# Side chains at an antibody interface with a ParB/Sulfiredoxin domain

The target, a ParB/Sulfiredoxin domain-containing protein from Pseudomonadota: MNSEVHRRPDAACLKVILLPPETLKPTEETVPARLREVSDSLLATGIWHTPILVERSSLVVMDGHHRHAFALAHGFARVPCLLLSYSDVRLESRHKDQLVTPAEVITRGLEGRLYPAKSTRHIAQPWAETTCSYSLEELRMT

The starting antibody Fv: VH: QVQLKESGPGILQPSQTLSLTCSFSGFSAIYKGYGKSWIRQPSGKGLEWLAHIRYMDVKFYNPSLKSRLKISKDTSNNQVFLKITSVDTADTATYYCVQGAINYWGQGTSVTVSS VL: DIVLTQSPGSLAVSLGQRATISCRASESVSYEILKFLHWYQQKPGQPPKLLIYRASNLASGIPDRFSGSGSRTDFTLTINPVEADDVATYYCQQTLKPPYTFGAGTKLEIK

Computed backbone of the complex, before any changes:
Amino acid sequence: MNSEVHRRPDAACLKVILLPPETLKPTEETVPARLREVSDSLLATGIWHTPILVERSSLVVMDGHHRHAFALAHGFARVPCLLLSYSDVRLESRHKDQLVTPAEVITRGLEGRLYPAKSTRHIAQPWAETTCSYSLEELRMT
Amino acid sequence: QVQLKESGPGILQPSQTLSLTCSFSGFSAIYKGYGKSWIRQPSGKGLEWLAHIRYMDVKFYNPSLKSRLKISKDTSNNQVFLKITSVDTADTATYYCVQGAINYWGQGTSVTVSS
Amino acid sequence: DIVLTQSPGSLAVSLGQRATISCRASESVSYEILKFLHWYQQKPGQPPKLLIYRASNLASGIPDRFSGSGSRTDFTLTINPVEADDVATYYCQQTLKPPYTFGAGTKLEIK
């Protein structure tokens, strides 16, 4: 299995796409103070730069839970997403007492059985580091 | 432990307004922002999507029924409501509350519009 | 509205054999790599139960003898092998755009 050794992204394969926030399944609880920080930052700039990292098969959220919660709370029609597999991220546990594996993350998302806040860390590989520039007005439109 | 439970009048007469309530519990905090759908099924017949309400009162209705449907929510009490005005016998069905478009279904509540 | 046409309306299959159910959409229900077509099983007196989401993904707790395939307008649910517990009505649904329409259903029976 050698695809990850020489994988090169191209625009069609690592495209940011817009999905309704309800299409995504969270895997981790949010922190209220952090949600306020993220919300204030997005509202102040009016621009969404960081896509939510999403597992492409299950549509569970890998990274971006606070941006996801912001979009839900503010009635956004769409959110920018990058659809990835677990070969595109490095998964780490933030707590030694938690079972954190790709399978468990996906299972919890599909079952609605969320990890406590700050349980996981998904670090995108260099080829999956992508930004975008969507106005909040654009993302609220249906 | 995710639960959705529908309640309604059971039986009503033509021209009345059907009022339905969906009560939900067992959801993690982030899921409380997810919308709910109403879907109905007449006995022995297929499924018909009626309405969806998202957070911040973003609403979608089945166009064929739009003039008669009103969906609303009470987030403080974890409830979603559907009203159908001017009912007739064609509105006899089991009514389901569904989180999102497909995720969790309630057991349904039976409604009969008797002549 | 996106119309979903299921075929056949009913199907009788021997235990252990393959059942194939078709759903054709009046317009594409695909967006990018995502396919917004889902399959449900419904037994009498019960709410529908999700089997397959987004064309080919098995829902939690569903055995892998259920599978889905297809894209754009043409989709298939396959049950292989068919077991007695599979006697039910099967529905497809699209969720690409409102109204989120359903197919008319396919009744599966055992020969």

The site included target residues K15 to E29, R56 to L59, H68 to A77, L83 and G109 to L114. Binder residues are marked HC (heavy chain) or LC (light chain) and numbered sequentially along each chain. Every structure and outcome here was predicted, and none was measured. Each candidate made one replacement in the running best, initially the starting design.

## Hydrophobic contacts of CDR-L1 and CDR-H1

LC L34K replaced a leucine that lay against target L19, L59 and L83. The result was a large predicted loss, with no reliable placement of the binder. Three leucines probably offered nothing to compensate a buried charge.

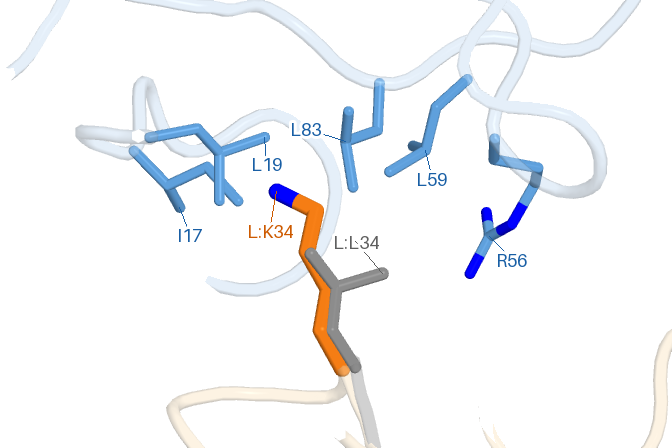
LC L34K, laid onto the earlier design's pose, with the old side chain gray, the new one orange and target L19, L59 and L83 blue. Each close-up shows one of several predicted models, with close polar atoms joined by dashes; the description keeps to bonds found in a majority of the models.

HC Y34D changed a tyrosine that touched target E22, P26, H68 and L72 and hydrogen-bonded to the L24 backbone. This candidate was predicted to bind far more weakly, and its docking was uncertain. Aspartate likely left the pocket underfilled while bringing negative charge near target E22.

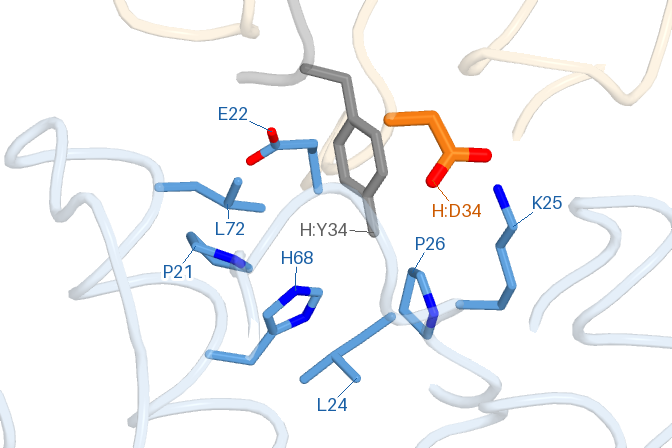
HC Y34D beside target E22, L24, P26, H68 and L72.

HC Y34K put the opposite charge into the same pocket. It too gave a large predicted loss and no dependable complex. Despite the nearby glutamate, the pocket seemed to prefer nonpolar surface to either charge.

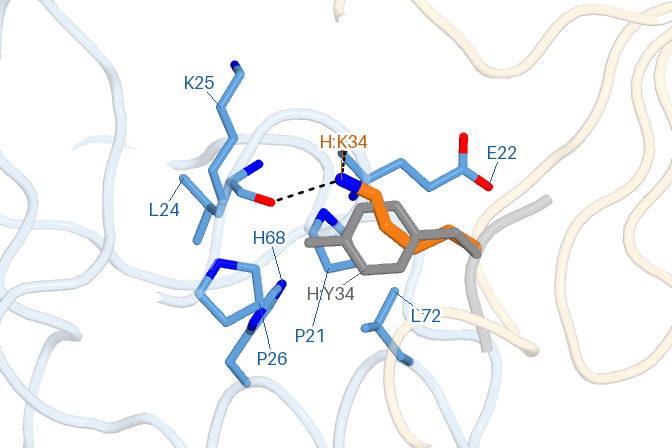
HC Y34K beside target E22, P26, H68 and L72.

HC Y34F kept the ring but removed the hydroxyl that had reached the target L24 backbone. A large predicted gain made it the running best. Phenylalanine retained the contacts with target E22, P26, H68 and L72. Elsewhere, HC R54 formed a salt bridge with target E22, the HC A101 backbone bonded to target K25, and LC Y53 met target L110, although HC I30, HC Y104 and LC N57 gave up contacts. Burying the hydroxyl may have cost more than its hydrogen bond repaid.

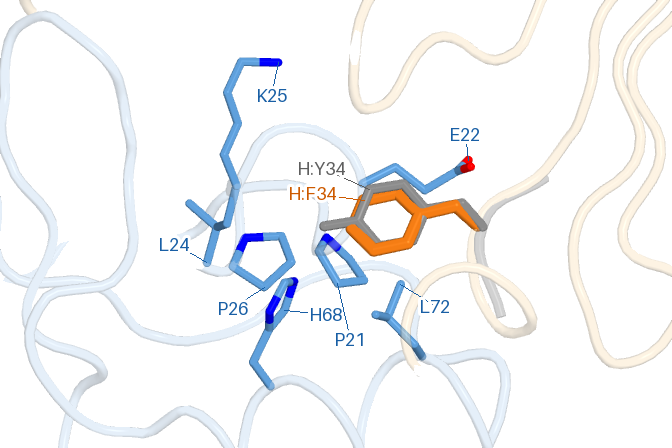
HC Y34F among target E22, L24, P26, H68 and L72.

## Around target E22

HC R54E reversed the charge of the arginine that paired with target E22 and bonded to the F76 backbone. Predicted binding was far weaker, and no trustworthy arrangement emerged. Glutamate could not donate that hydrogen bond and probably repelled target E22.

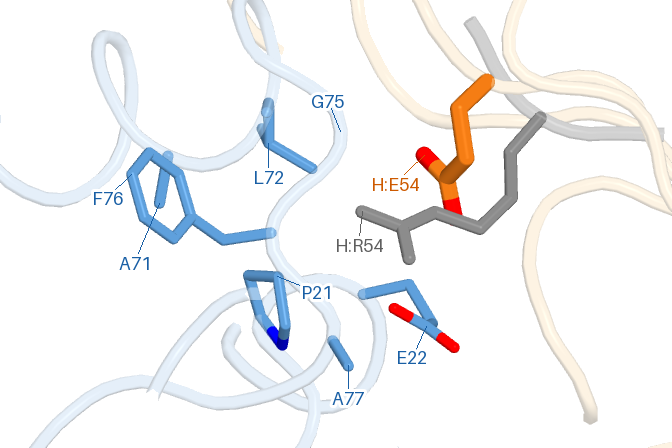
HC R54E near target E22, G75 and F76.

HC F34L exchanged the ring lying against target E22, P26, H68 and L72 for a branched side chain. A large predicted loss followed, leaving the binder's position unresolved. Hydrophobicity alone was apparently insufficient without the ring's size and flat shape.

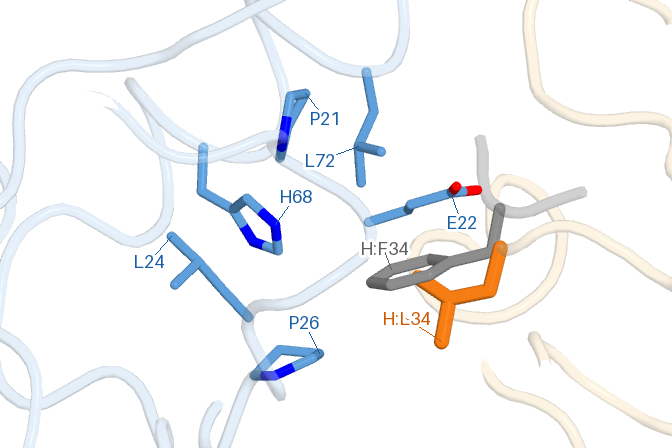
HC F34L among target E22, P26, H68 and L72.

## Near target E111, L114 and E29

LC S60Y enlarged a serine that touched and hydrogen-bonded to target E111. Predicted binding was essentially unchanged, so serine stayed. Tyrosine kept both interactions and reached target T107, perhaps too exposed a contact to matter.

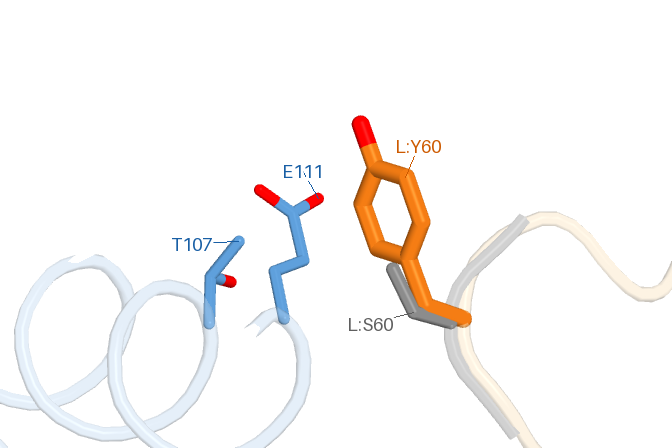
LC S60Y beside target T107 and E111.

HC Y31H altered a tyrosine resting on target P26, G112 and L114. The candidate was predicted to bind much more weakly and could not be placed with confidence. The smaller, more polar ring probably covered this nonpolar patch poorly.

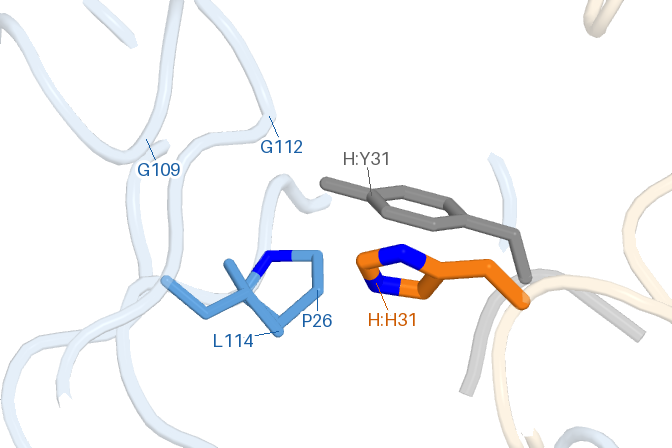
HC Y31H near target P26, G112 and L114.

HC S28K replaced a serine hydrogen-bonded to target E29. The predicted loss was large. Lysine formed a salt bridge with that glutamate, but HC A101 lost its bond to target K25, and LC Y53 left target S58 and L110. Accommodating the longer side chain may have shifted the binder, at a cost the ion pair could not cover.

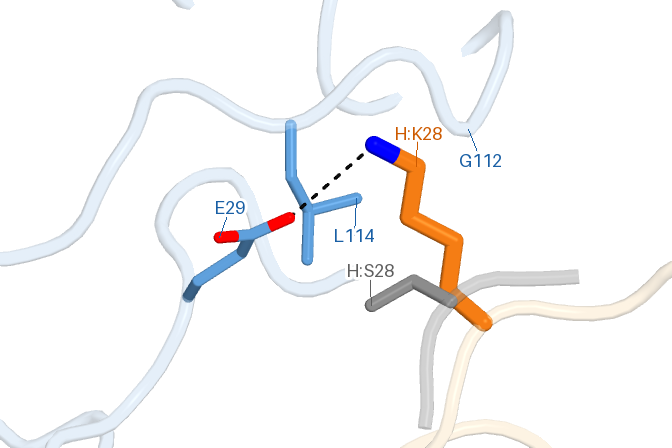
HC S28K near target E29, G112 and L114.

## CDR-H2 and neighbouring CDR-H1

HC M56A shortened a methionine that leaned on target H74 and G75. It was predicted to bind more tightly and joined HC Y34F in the running best. Alanine only grazed target L72 through G75, while HC R54 gained contact with target G75. Removing bulk plausibly let the loop settle against the helix end.

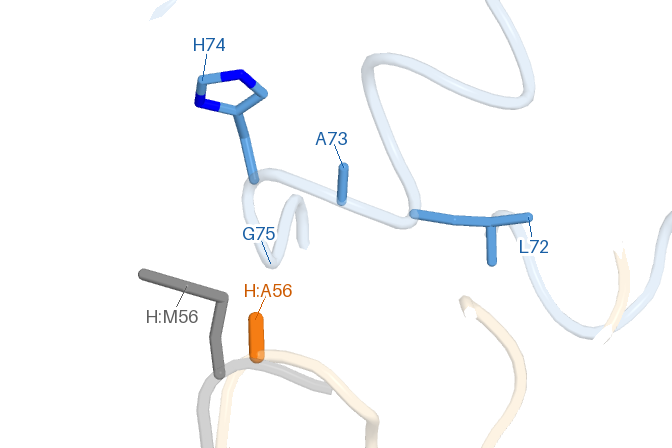
HC M56A beside target L72, A73, H74 and G75.

HC R54L removed the arginine that now engaged target E22, G75 and the F76 backbone. This brought a large predicted loss. Leucine scarcely reached target E22, and LC contacts with target S57 and S58 disappeared. As with glutamate, the likely cause was the missing positive charge and hydrogen-bond donors.

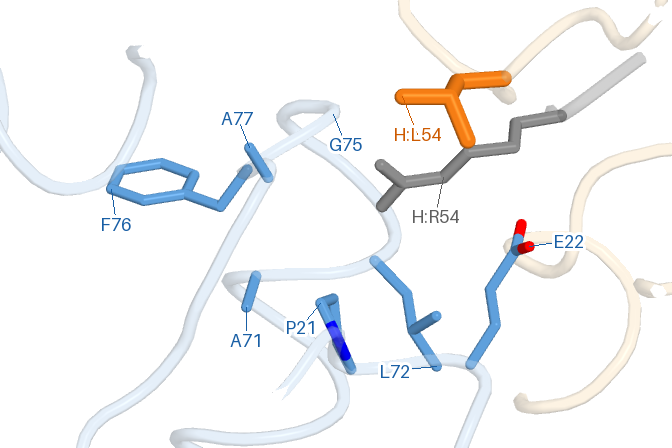
HC R54L near target E22, G75 and F76.

HC F34M substituted a flexible chain for the ring among target E22, P26, H68 and L72. Binding was predicted to weaken. Of those partners, methionine kept only E22. HC Y55 picked up target E22 and L72, but the HC R54 salt bridge and HC S28 hydrogen bond were lost. An aromatic ring again appeared to fill the pocket better.

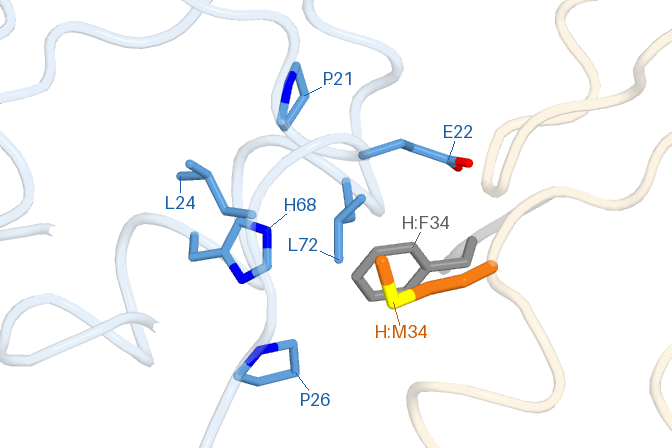
HC F34M among target E22, P26, H68 and L72.

HC Y31S removed the ring covering target P26, G112 and L114. The outcome was a large predicted loss. Serine made no lasting contact, and although HC N103 bonded to target K25, HC S28, R54 and A101 lost interactions. Together with histidine, this suggested that the patch needed a broad ring.

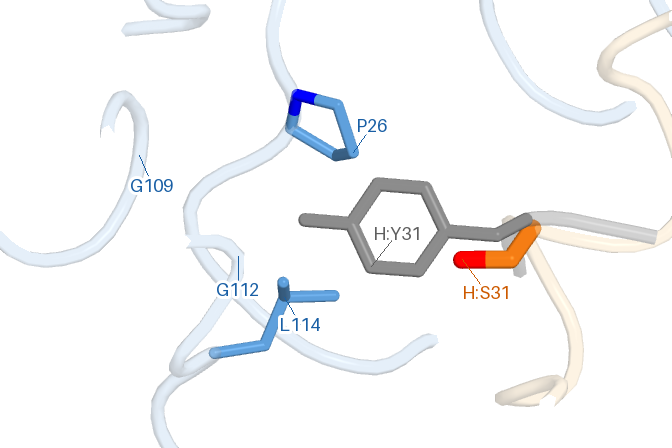
HC Y31S near target P26, G112 and L114.

## CDR-L1 near target L19

LC F36L changed a phenylalanine that only brushed target L19 and T23. The candidate was predicted to bind more weakly. Leucine had no stable target contact, LC E32 lost its salt bridge to target K15, and LC I33 and L34 parted from target R56 and L83, respectively. The ring may have braced the loop for its neighbours.

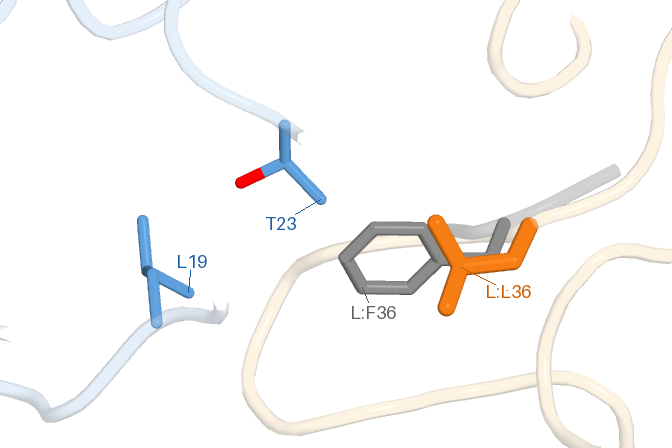
LC F36L beside target L19 and T23.

LC F36S put a small polar residue at that same lightly touching position. Here the predicted loss was large. Serine held no contact, and LC Y31, I33 and L34 all lost packing, while HC I30 and I102 gained some. The steeper loss with a smaller side chain fitted a role in supporting the loop.

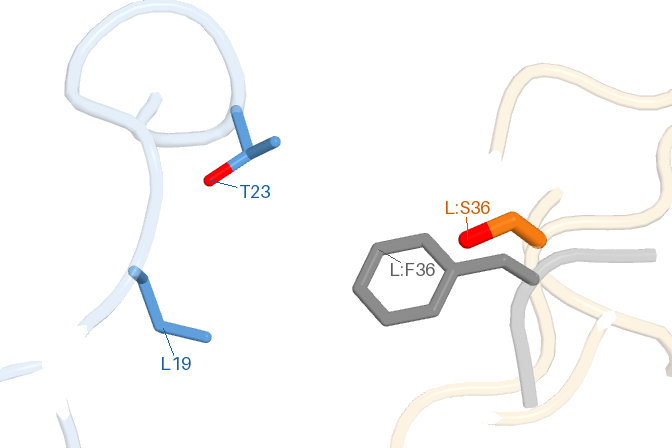
LC F36S beside target L19 and T23.

## CDR-H1 and the helix carrying target L72

HC G33L added a side chain where glycine had skimmed target L72. It produced a predicted gain and became the running best. Leucine lay across target A69, L72 and A73, and HC I30 contacted target A69, though HC S28 lost its bond to target E29. Covering the nonpolar helix face probably outweighed that bond.

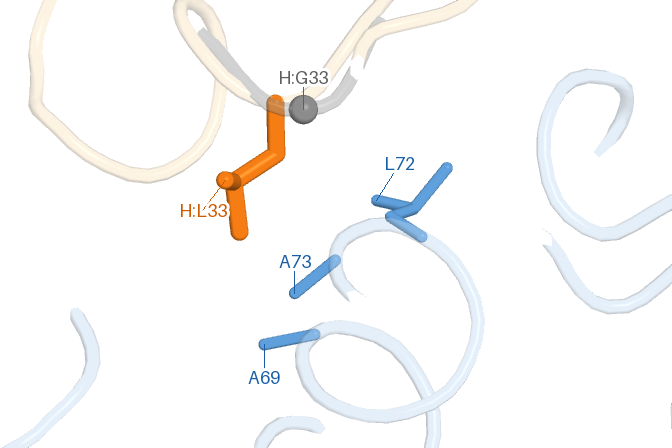
HC G33L beside target A69, L72 and A73.

## The whole interface

The overall best carried HC G33L, Y34F and M56A and was predicted to bind far more tightly than the start.

Its sequence: VH: QVQLKESGPGILQPSQTLSLTCSFSGFSAIYKLFGKSWIRQPSGKGLEWLAHIRYADVKFYNPSLKSRLKISKDTSNNQVFLKITSVDTADTATYYCVQGAINYWGQGTSVTVSS VL: DIVLTQSPGSLAVSLGQRATISCRASESVSYEILKFLHWYQQKPGQPPKLLIYRASNLASGIPDRFSGSGSRTDFTLTINPVEADDVATYYCQQTLKPPYTFGAGTKLEIK

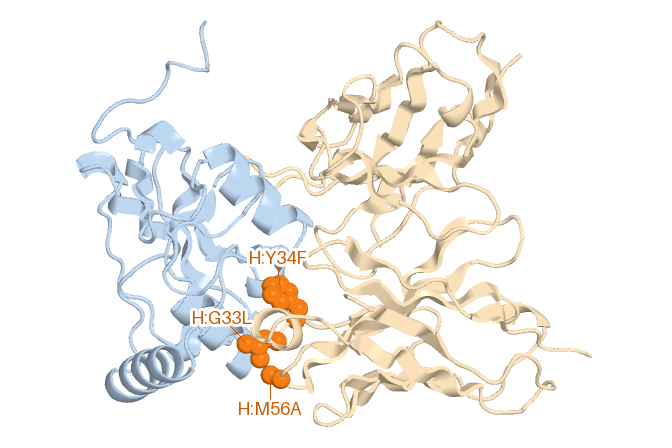
The whole final complex, with the target pale blue, the binder pale orange and the side chains changed by HC G33L, Y34F and M56A as orange spheres.

The predictions favored phenylalanine at HC 34, between target P26, H68 and L72, and tyrosine at HC 31, over target P26, G112 and L114. They preferred arginine at HC 54, facing target E22 and the F76 backbone, with a small alanine nearby at HC 56. Leucine suited HC 33 on the helix face and LC 34 in the target's leucine cluster, while LC 36 did best with phenylalanine, probably as loop support.

They argued against charge at HC 34 or LC 34, a hydroxyl on the HC 34 ring, lysine at HC 28, and an acidic or nonpolar residue at HC 54. They also disfavored shrinking the rings at HC 31, HC 34 and LC 36, even where a ring hardly met the target.